User: What surface does this binder cover on its target, a YopX family protein from bacteria?

Target sequence: MREIKFRGKRLDNGEWAIGLLVKMWGAWHILDWDDENTAYPVDPDTIGQYTGLKDKYGKEIREGDIIRYKEFYFVVEYKSCMAGFVASFVKDKNAYWDLNRKWVITHSVRIIGNIHDNKHLLK

Starting binder sequence: SLIEEIVSYLGEGASQDEILLEIARYFMPDEVEEAAKSKKPLKVSAPQRRLFKTIYNEGKEEYLNQ

Predicted structure:
């Protein structure tokens, strides 16, 4: 079964939590991936899904990540019209490439940050 | 920059279509090669075409207008 997991910034300390996304008591929580007894309330604006793909160093590519190919920067986004994840060009969000294993490997894609921690990369 | 490399390779008189093909080759080299071997048109999605054109336009402004 493919891993369906999310990240979100914990409201109490700002650290990333990874696990199952659950809405409880009117607020979004991340149920810890490795501890079924722990759920963290998280900032909903920071929630991002694991795409199922890893960069060339084995790092998990998540929605909201900023990835680099040569001089070009892309944001990993979910596109409803595609029912999938894309690499959206930072300078034009309507210019994008389907995010798939072949593309990630062929271009030796590297995660350089994310839109929540590294807004300066978006210029 | 990519446009700089492409213009150097093709020559200063290269057409927009020639440069766009080289941008496409940079992102999808296997597909460009297969299209050329089979003498079939290269299939490019609308967002991919927009990506190549944006790269062309920004690189052209940076390089050719300096």
């Amino acid at each position: 079964m493919r891993e369906i997991k999310f990240r979100g910034k914990r409201l109490d300390n700002g650290e990333w939590a990874i696990g199952l996304l659950v809405k409880m008591w009117g607020a979004w929580h991340i149920l810890d991936w490795d501890d079924e007894n722990t759920a963290y309330p998280v900032d909903p604006d920071t929630i991002g899904q694991y795409t199922g793909l890893k960069d060339k160093y084995g790092k998990e590519i998540r929605e909201g990540d900023i990835i680099r190919y040569k001089e070009f920067y892309f944001v990993v986004e979910y596109k409803s019209c595609m029912a999938g994840f894309v690499a959206s060009f930072v300078k034009d969000k309507n210019a994008y490439w389907d995010l798939n294993r072949k593309w990630v490997i062929t271009h030796s894609v590297r995660i350089i940050g994310n839109i929540h921690d590294n807004k300066h990369l978006l210029k | 920059s990519l446009i700089e490399e492409i213009v150097s390779y093709l020559g200063e008189g290269a057409s927009q279509d020639e440069i766009l093909l080289e941008i496409a080759r940079y992102f999808m080299p296997d597909e460009v090669e297969e299209a050329a071997k089979s003498k079939k048109p290269l299939k490019v999605s609308a967002p991919q075409r927009r990506l190549f054109k944006t790269i062309y336009n920004e690189g052209k402004e940076e390089y050719l207008n300096q």

Advisor: It covers an aromatic patch formed by the target's strand residues Y69, F72, F74, F89, Y96 and W97, bordered by charged loop residues such as E71, K91 and D92. The binder meets it mainly with helix 4 and the end of helix 2. All structures here are modeled, so every effect on binding is a prediction, not a measurement.

User: The binder's F27, in helix 2, rests against the target's Y69, F72 and W97 and makes a backbone hydrogen bond to H107. Does F to L at position 27 bind more tightly or more loosely?

Advisor: Far more tightly, by prediction, so it becomes the running best. L27 keeps those aromatic neighbors, with a backbone bond to Y69 instead. Other contacts rearrange: the binder's Y26 and T54 gain hydrogen bonds to the target's E71 and D92, while its L2 loses one to E71. The smaller leucine may let the binder settle better.

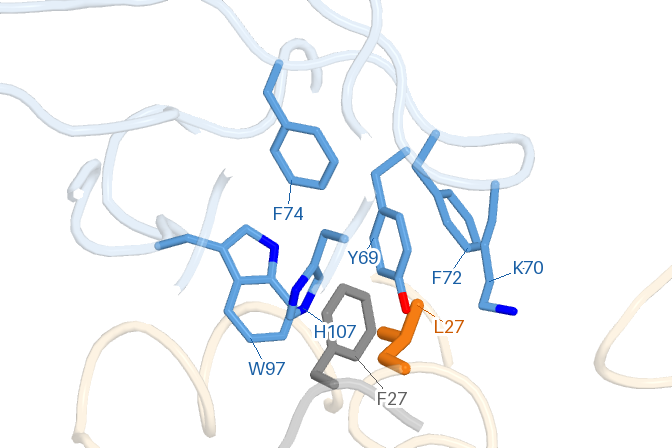
F to L at position 27 near the target's Y69, F72, W97 and H107, with the old side chain gray, the new one orange and target residues blue. Only one of the repeated predictions is pictured each time, with dashes for its possible hydrogen bonds; the description keeps to bonds found in a majority of the models.

User: The binder's E58, in helix 4, forms a salt bridge with the target's K91. Does E to N at position 58 hold on more tightly?

Advisor: Seemingly not; the predicted grip stays similar, and the edit is set aside. N58 only grazes K91, suggesting that the salt bridge adds little.

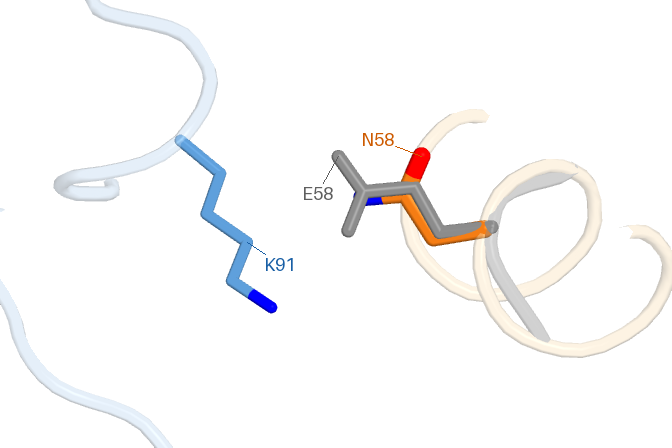
E to N at position 58, beside the target's K91.

User: The binder's loop residue M28 lies against the target's W97. Should I expect M to F at position 28 to boost binding?

Advisor: No, expect a steep decline. F28 reaches the target's W103 as well as W97, but the binder's L27 and L51 both lose W97. The rigid ring probably displaces more useful packing.

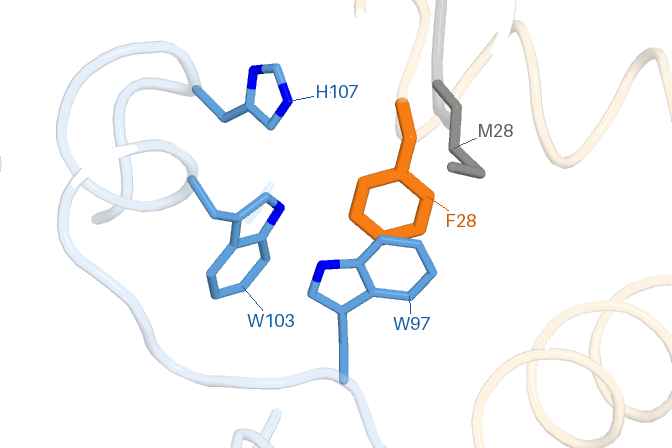
M to F at position 28, near the target's W97, W103 and H107.

User: The binder's K53, in helix 4, has no steady target contact. Would K to M at position 53 bind less well?

Advisor: No, about as well in the model, so K53 stays. Methionine finds no lasting partner either. The binder's I55 loses contact with the target's F89, at no evident cost.

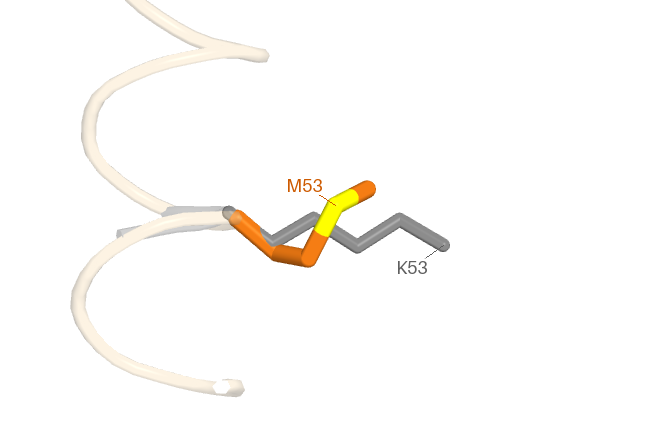
K to M at position 53, with no target residue close enough to draw.

User: The binder's P47, in helix 4, sits against the target's Y96. Is P to V at position 47 expected to keep, gain or lose binding?

Advisor: It is likely to lose a great deal. The model cannot place this variant reliably, so there are no contacts to interpret. Proline's ring may fix the local backbone in a shape that suits Y96.

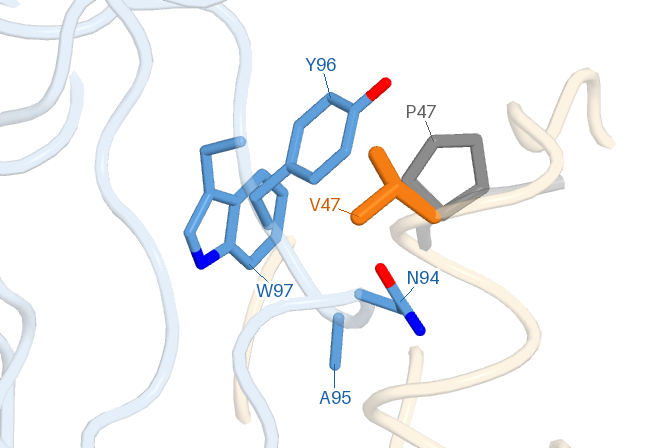
P to V at position 47, laid onto the earlier design's pose near the target's N94, A95, Y96 and W97.

User: The binder's L27 nestles among the target's Y69, F72 and W97, with a backbone bond to Y69. Is L to P at position 27 tighter or looser?

Advisor: Much looser, as computed, with no dependable pose. Proline probably distorts helix 2 and lacks leucine's reach into the aromatic patch.

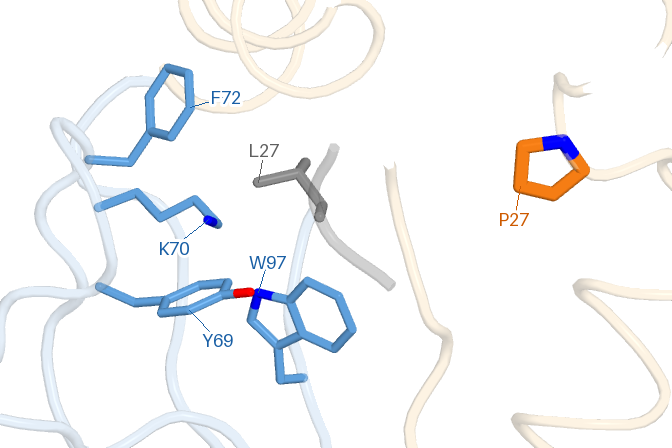
L to P at position 27, laid onto the earlier design's pose near the target's Y69, K70, F72 and W97.

User: Does L to N at position 27, among those same rings, hold on more tightly?

Advisor: Seemingly not; the predicted grip loosens sharply, and the placement is again uncertain. Asparagine is close to leucine in size but polar, and burying its amide probably costs hydrogen bonds to water. L27 stays.

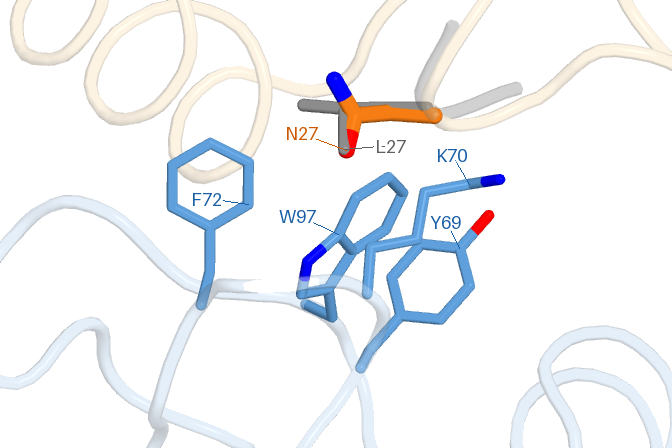
L to N at position 27, laid onto the earlier design's pose near the target's Y69, K70, F72 and W97.

User: The binder's E58 still pairs with the target's K91. Should I expect E to M at position 58 to boost binding?

Advisor: Yes, a boost is likely, and this becomes the running best. M58 gives up the salt bridge but lies against both K91 and the target's F89. Covering that ring and lysine's hydrocarbon stem seems worth more than an exposed charge pair.

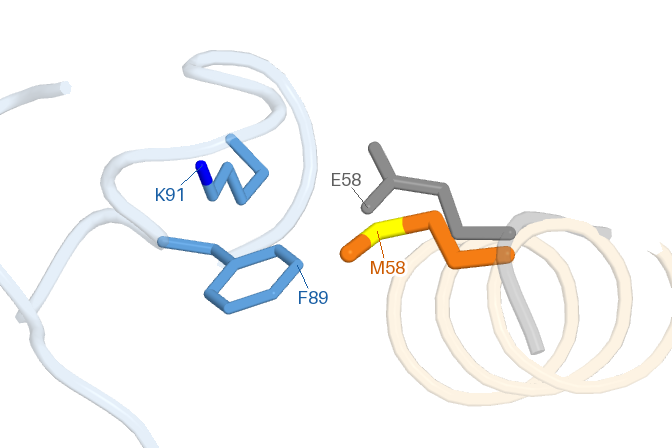
E to M at position 58, beside the target's F89 and K91.

User: With M58 in place, the binder's M28 still touches the target's W97. Would M to F at position 28 now bind less well?

Advisor: Yes, it is predicted to bind less well, so M28 stays. F28 again adds W103, while the binder's L27 loses W97 and a backbone bond to the target's H107, present in the running best. An added contact apparently cannot make up for disturbing a neighbor.

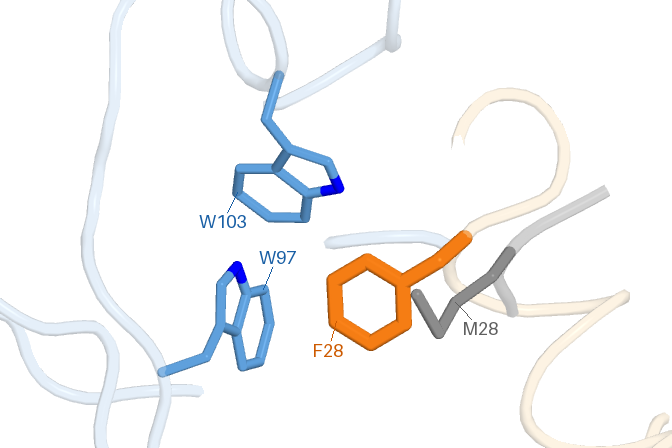
M to F at position 28, beside the target's W97 and W103.

User: The binder's L2, in helix 1, now only brushes the target's E71 and F72. Does L to M at position 2 keep, gain or lose binding?

Advisor: It is likely to gain, and becomes the running best. M2 leans on F72 and makes a backbone hydrogen bond to E71, restoring contacts that leucine had at the start. The longer, flexible side chain probably reaches the ring more easily.

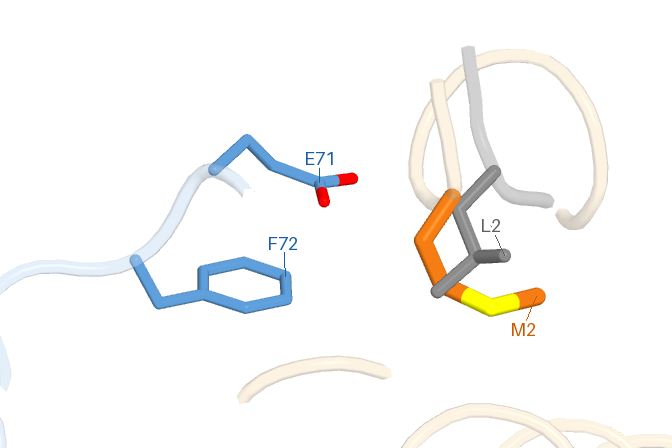
L to M at position 2, beside the target's E71 and F72.

User: The binder's P47 touches the target's Y96, and their backbones now share a hydrogen bond. Is P to F at position 47 tighter or looser?

Advisor: Far looser, according to the prediction. F47 still touches Y96, but the backbone bond disappears. Together with the valine result, this suggests that proline's geometry matters more than hydrophobic bulk.

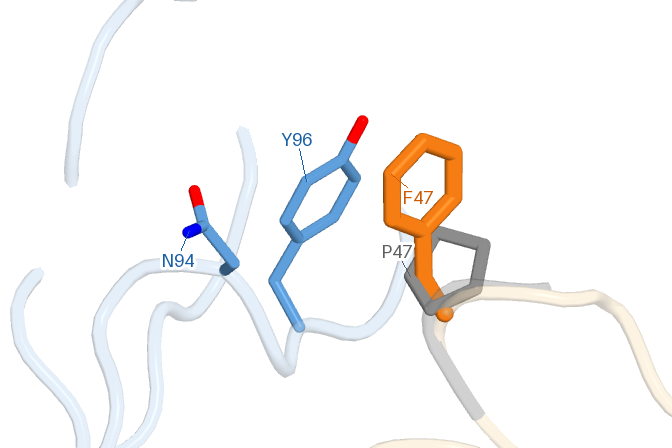
P to F at position 47, near the target's N94 and Y96.

User: The binder's M58 covers the target's F89 and K91. Does M to L at position 58 hold on more tightly?

Advisor: Seemingly not; the modeled grip stays similar, and M58 is retained. Leucine touches the same residues, so either nonpolar side chain appears to serve.

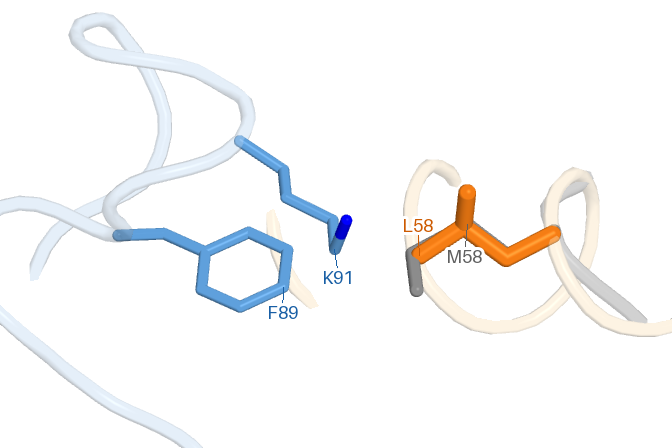
M to L at position 58, beside the target's F89 and K91.

User: The binder's T54, in helix 4, contacts the target's F89 and hydrogen bonds to D92. Should I expect T to L at position 54 to boost binding?

Advisor: No, expect a decline. L54 still touches D92 but loses the hydrogen bond and F89. The binder's I55 also loses F89, and M2 its bond to E71, despite new packing elsewhere. Threonine probably suits this border by offering a methyl to the ring and a hydroxyl to the aspartate.

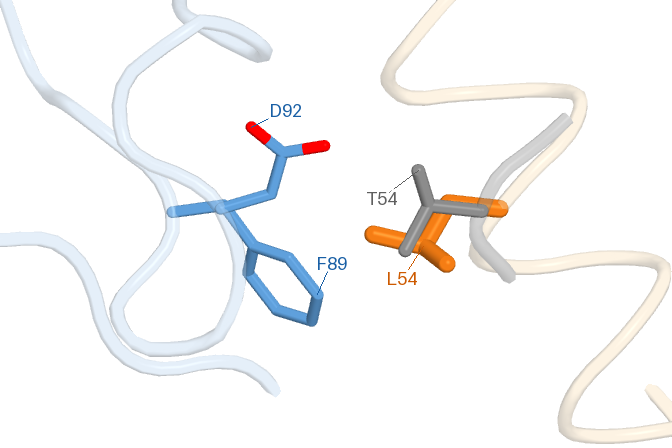
T to L at position 54, beside the target's F89 and D92.

User: Would M to E at position 58, where the binder still covers the target's F89 and K91, bind less well?

Advisor: Yes, far less well in the prediction. The salt bridge to K91 returns, but the packing on F89 goes, supporting the idea that nonpolar coverage matters most here.

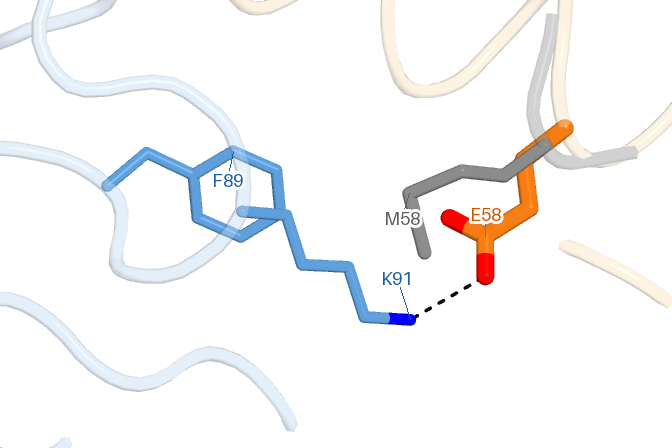
M to E at position 58, beside the target's F89 and K91.

User: The binder's K53 still has no regular partner on the target. On this running best, does K to M at position 53 keep, gain or lose binding?

Advisor: It is likely to keep it, and the edit is not adopted. M53 again makes no steady contact, so this position appears to lie outside the interface.

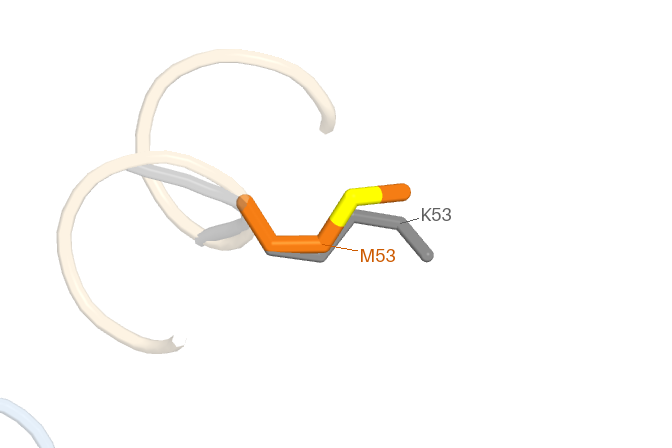
K to M at position 53, with no target residue within drawing range.

User: The binder's R50, in helix 4, lies along the target's D92, N94 and A95 and forms a salt bridge with D92. Is R to N at position 50 tighter or looser?

Advisor: Neither; it is predicted to bind about as well, so R50 stays. N50 loses D92 but still touches N94 and A95, and hydrogen bonds to the backbone of N94. One polar interaction may substitute for the other.

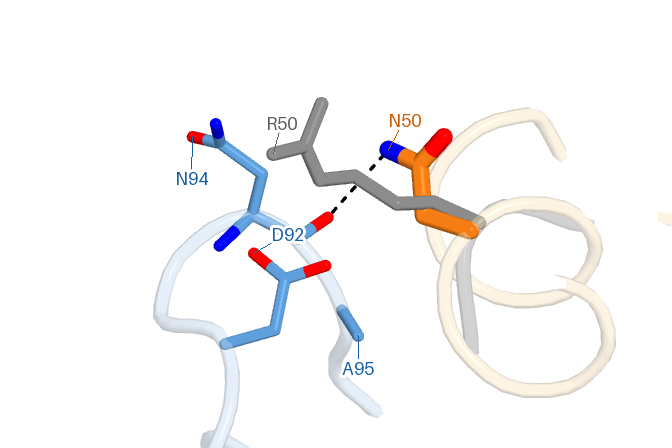
R to N at position 50, near the target's D92, N94 and A95.

User: The binder's Q48, in helix 4, rests on the target's W97. Does Q to L at position 48 hold on more tightly?

Advisor: Seemingly not; the computed grip weakens greatly, and no trustworthy pose emerges. Leucine might look suitable beside tryptophan, and the contacts do not explain the loss.

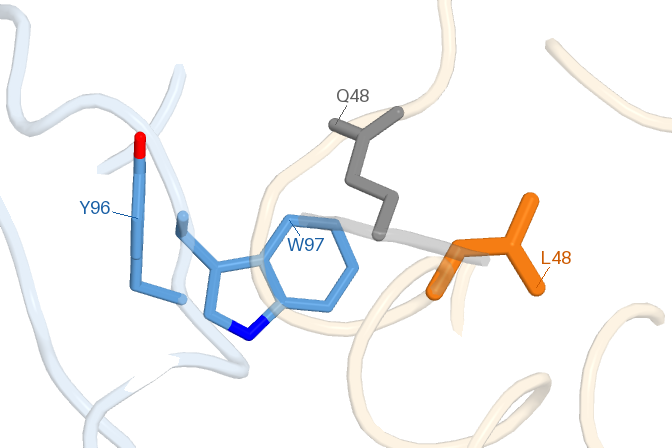
Q to L at position 48, laid onto the earlier design's pose near the target's Y96 and W97.

User: The binder's L51, in helix 4, sits among the target's F74, F89, A95 and W97. Should I expect L to D at position 51 to boost binding?

Advisor: No, expect a severe decline, with no reliable placement on the target. Aspartate would put a charge in a nonpolar pocket, probably with nothing to offset the cost of shedding water.

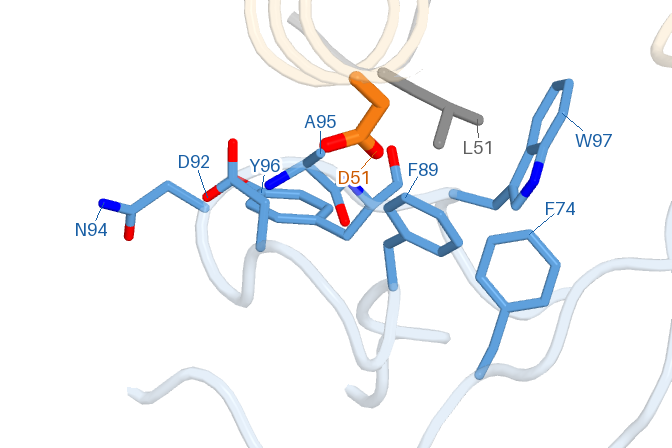
L to D at position 51, laid onto the earlier design's pose near the target's F74, F89, A95 and W97.

User: Which design is best overall?

Advisor: The one carrying F to L at position 27, E to M at position 58 and L to M at position 2. It is predicted to bind far better than the start, with a confidently modeled interface.

Final binder sequence: SMIEEIVSYLGEGASQDEILLEIARYLMPDEVEEAAKSKKPLKVSAPQRRLFKTIYNMGKEEYLNQ

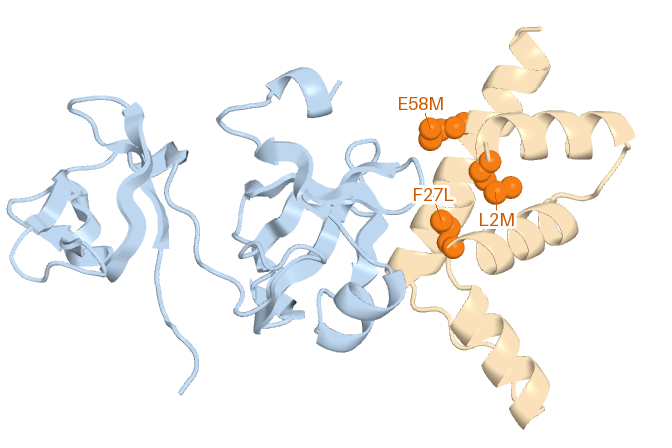
The final complex, with the target pale blue, the binder pale orange and the side chains that differ from the start as orange spheres.

User: What does this target want from a binder?

Advisor: The predictions favor nonpolar side chains that fit its aromatic patch: leucine at binder position 27 against Y69, F72 and W97, and leucine at 51 among F74, F89, A95 and W97. At the edges, they favor methionine at 2 against F72, and methionine or leucine at 58 over F89 and K91.

They also favor keeping the binder's P47 against Y96, M28 and Q48 against W97, and T54 between F89 and D92. Position 50 accepts arginine or asparagine, and 53 accepts lysine or methionine.

They disfavor phenylalanine at 27, 28 or 47, proline or asparagine at 27, valine at 47, leucine at 48 or 54, aspartate at 51, and trading the packing at 58 for a salt bridge.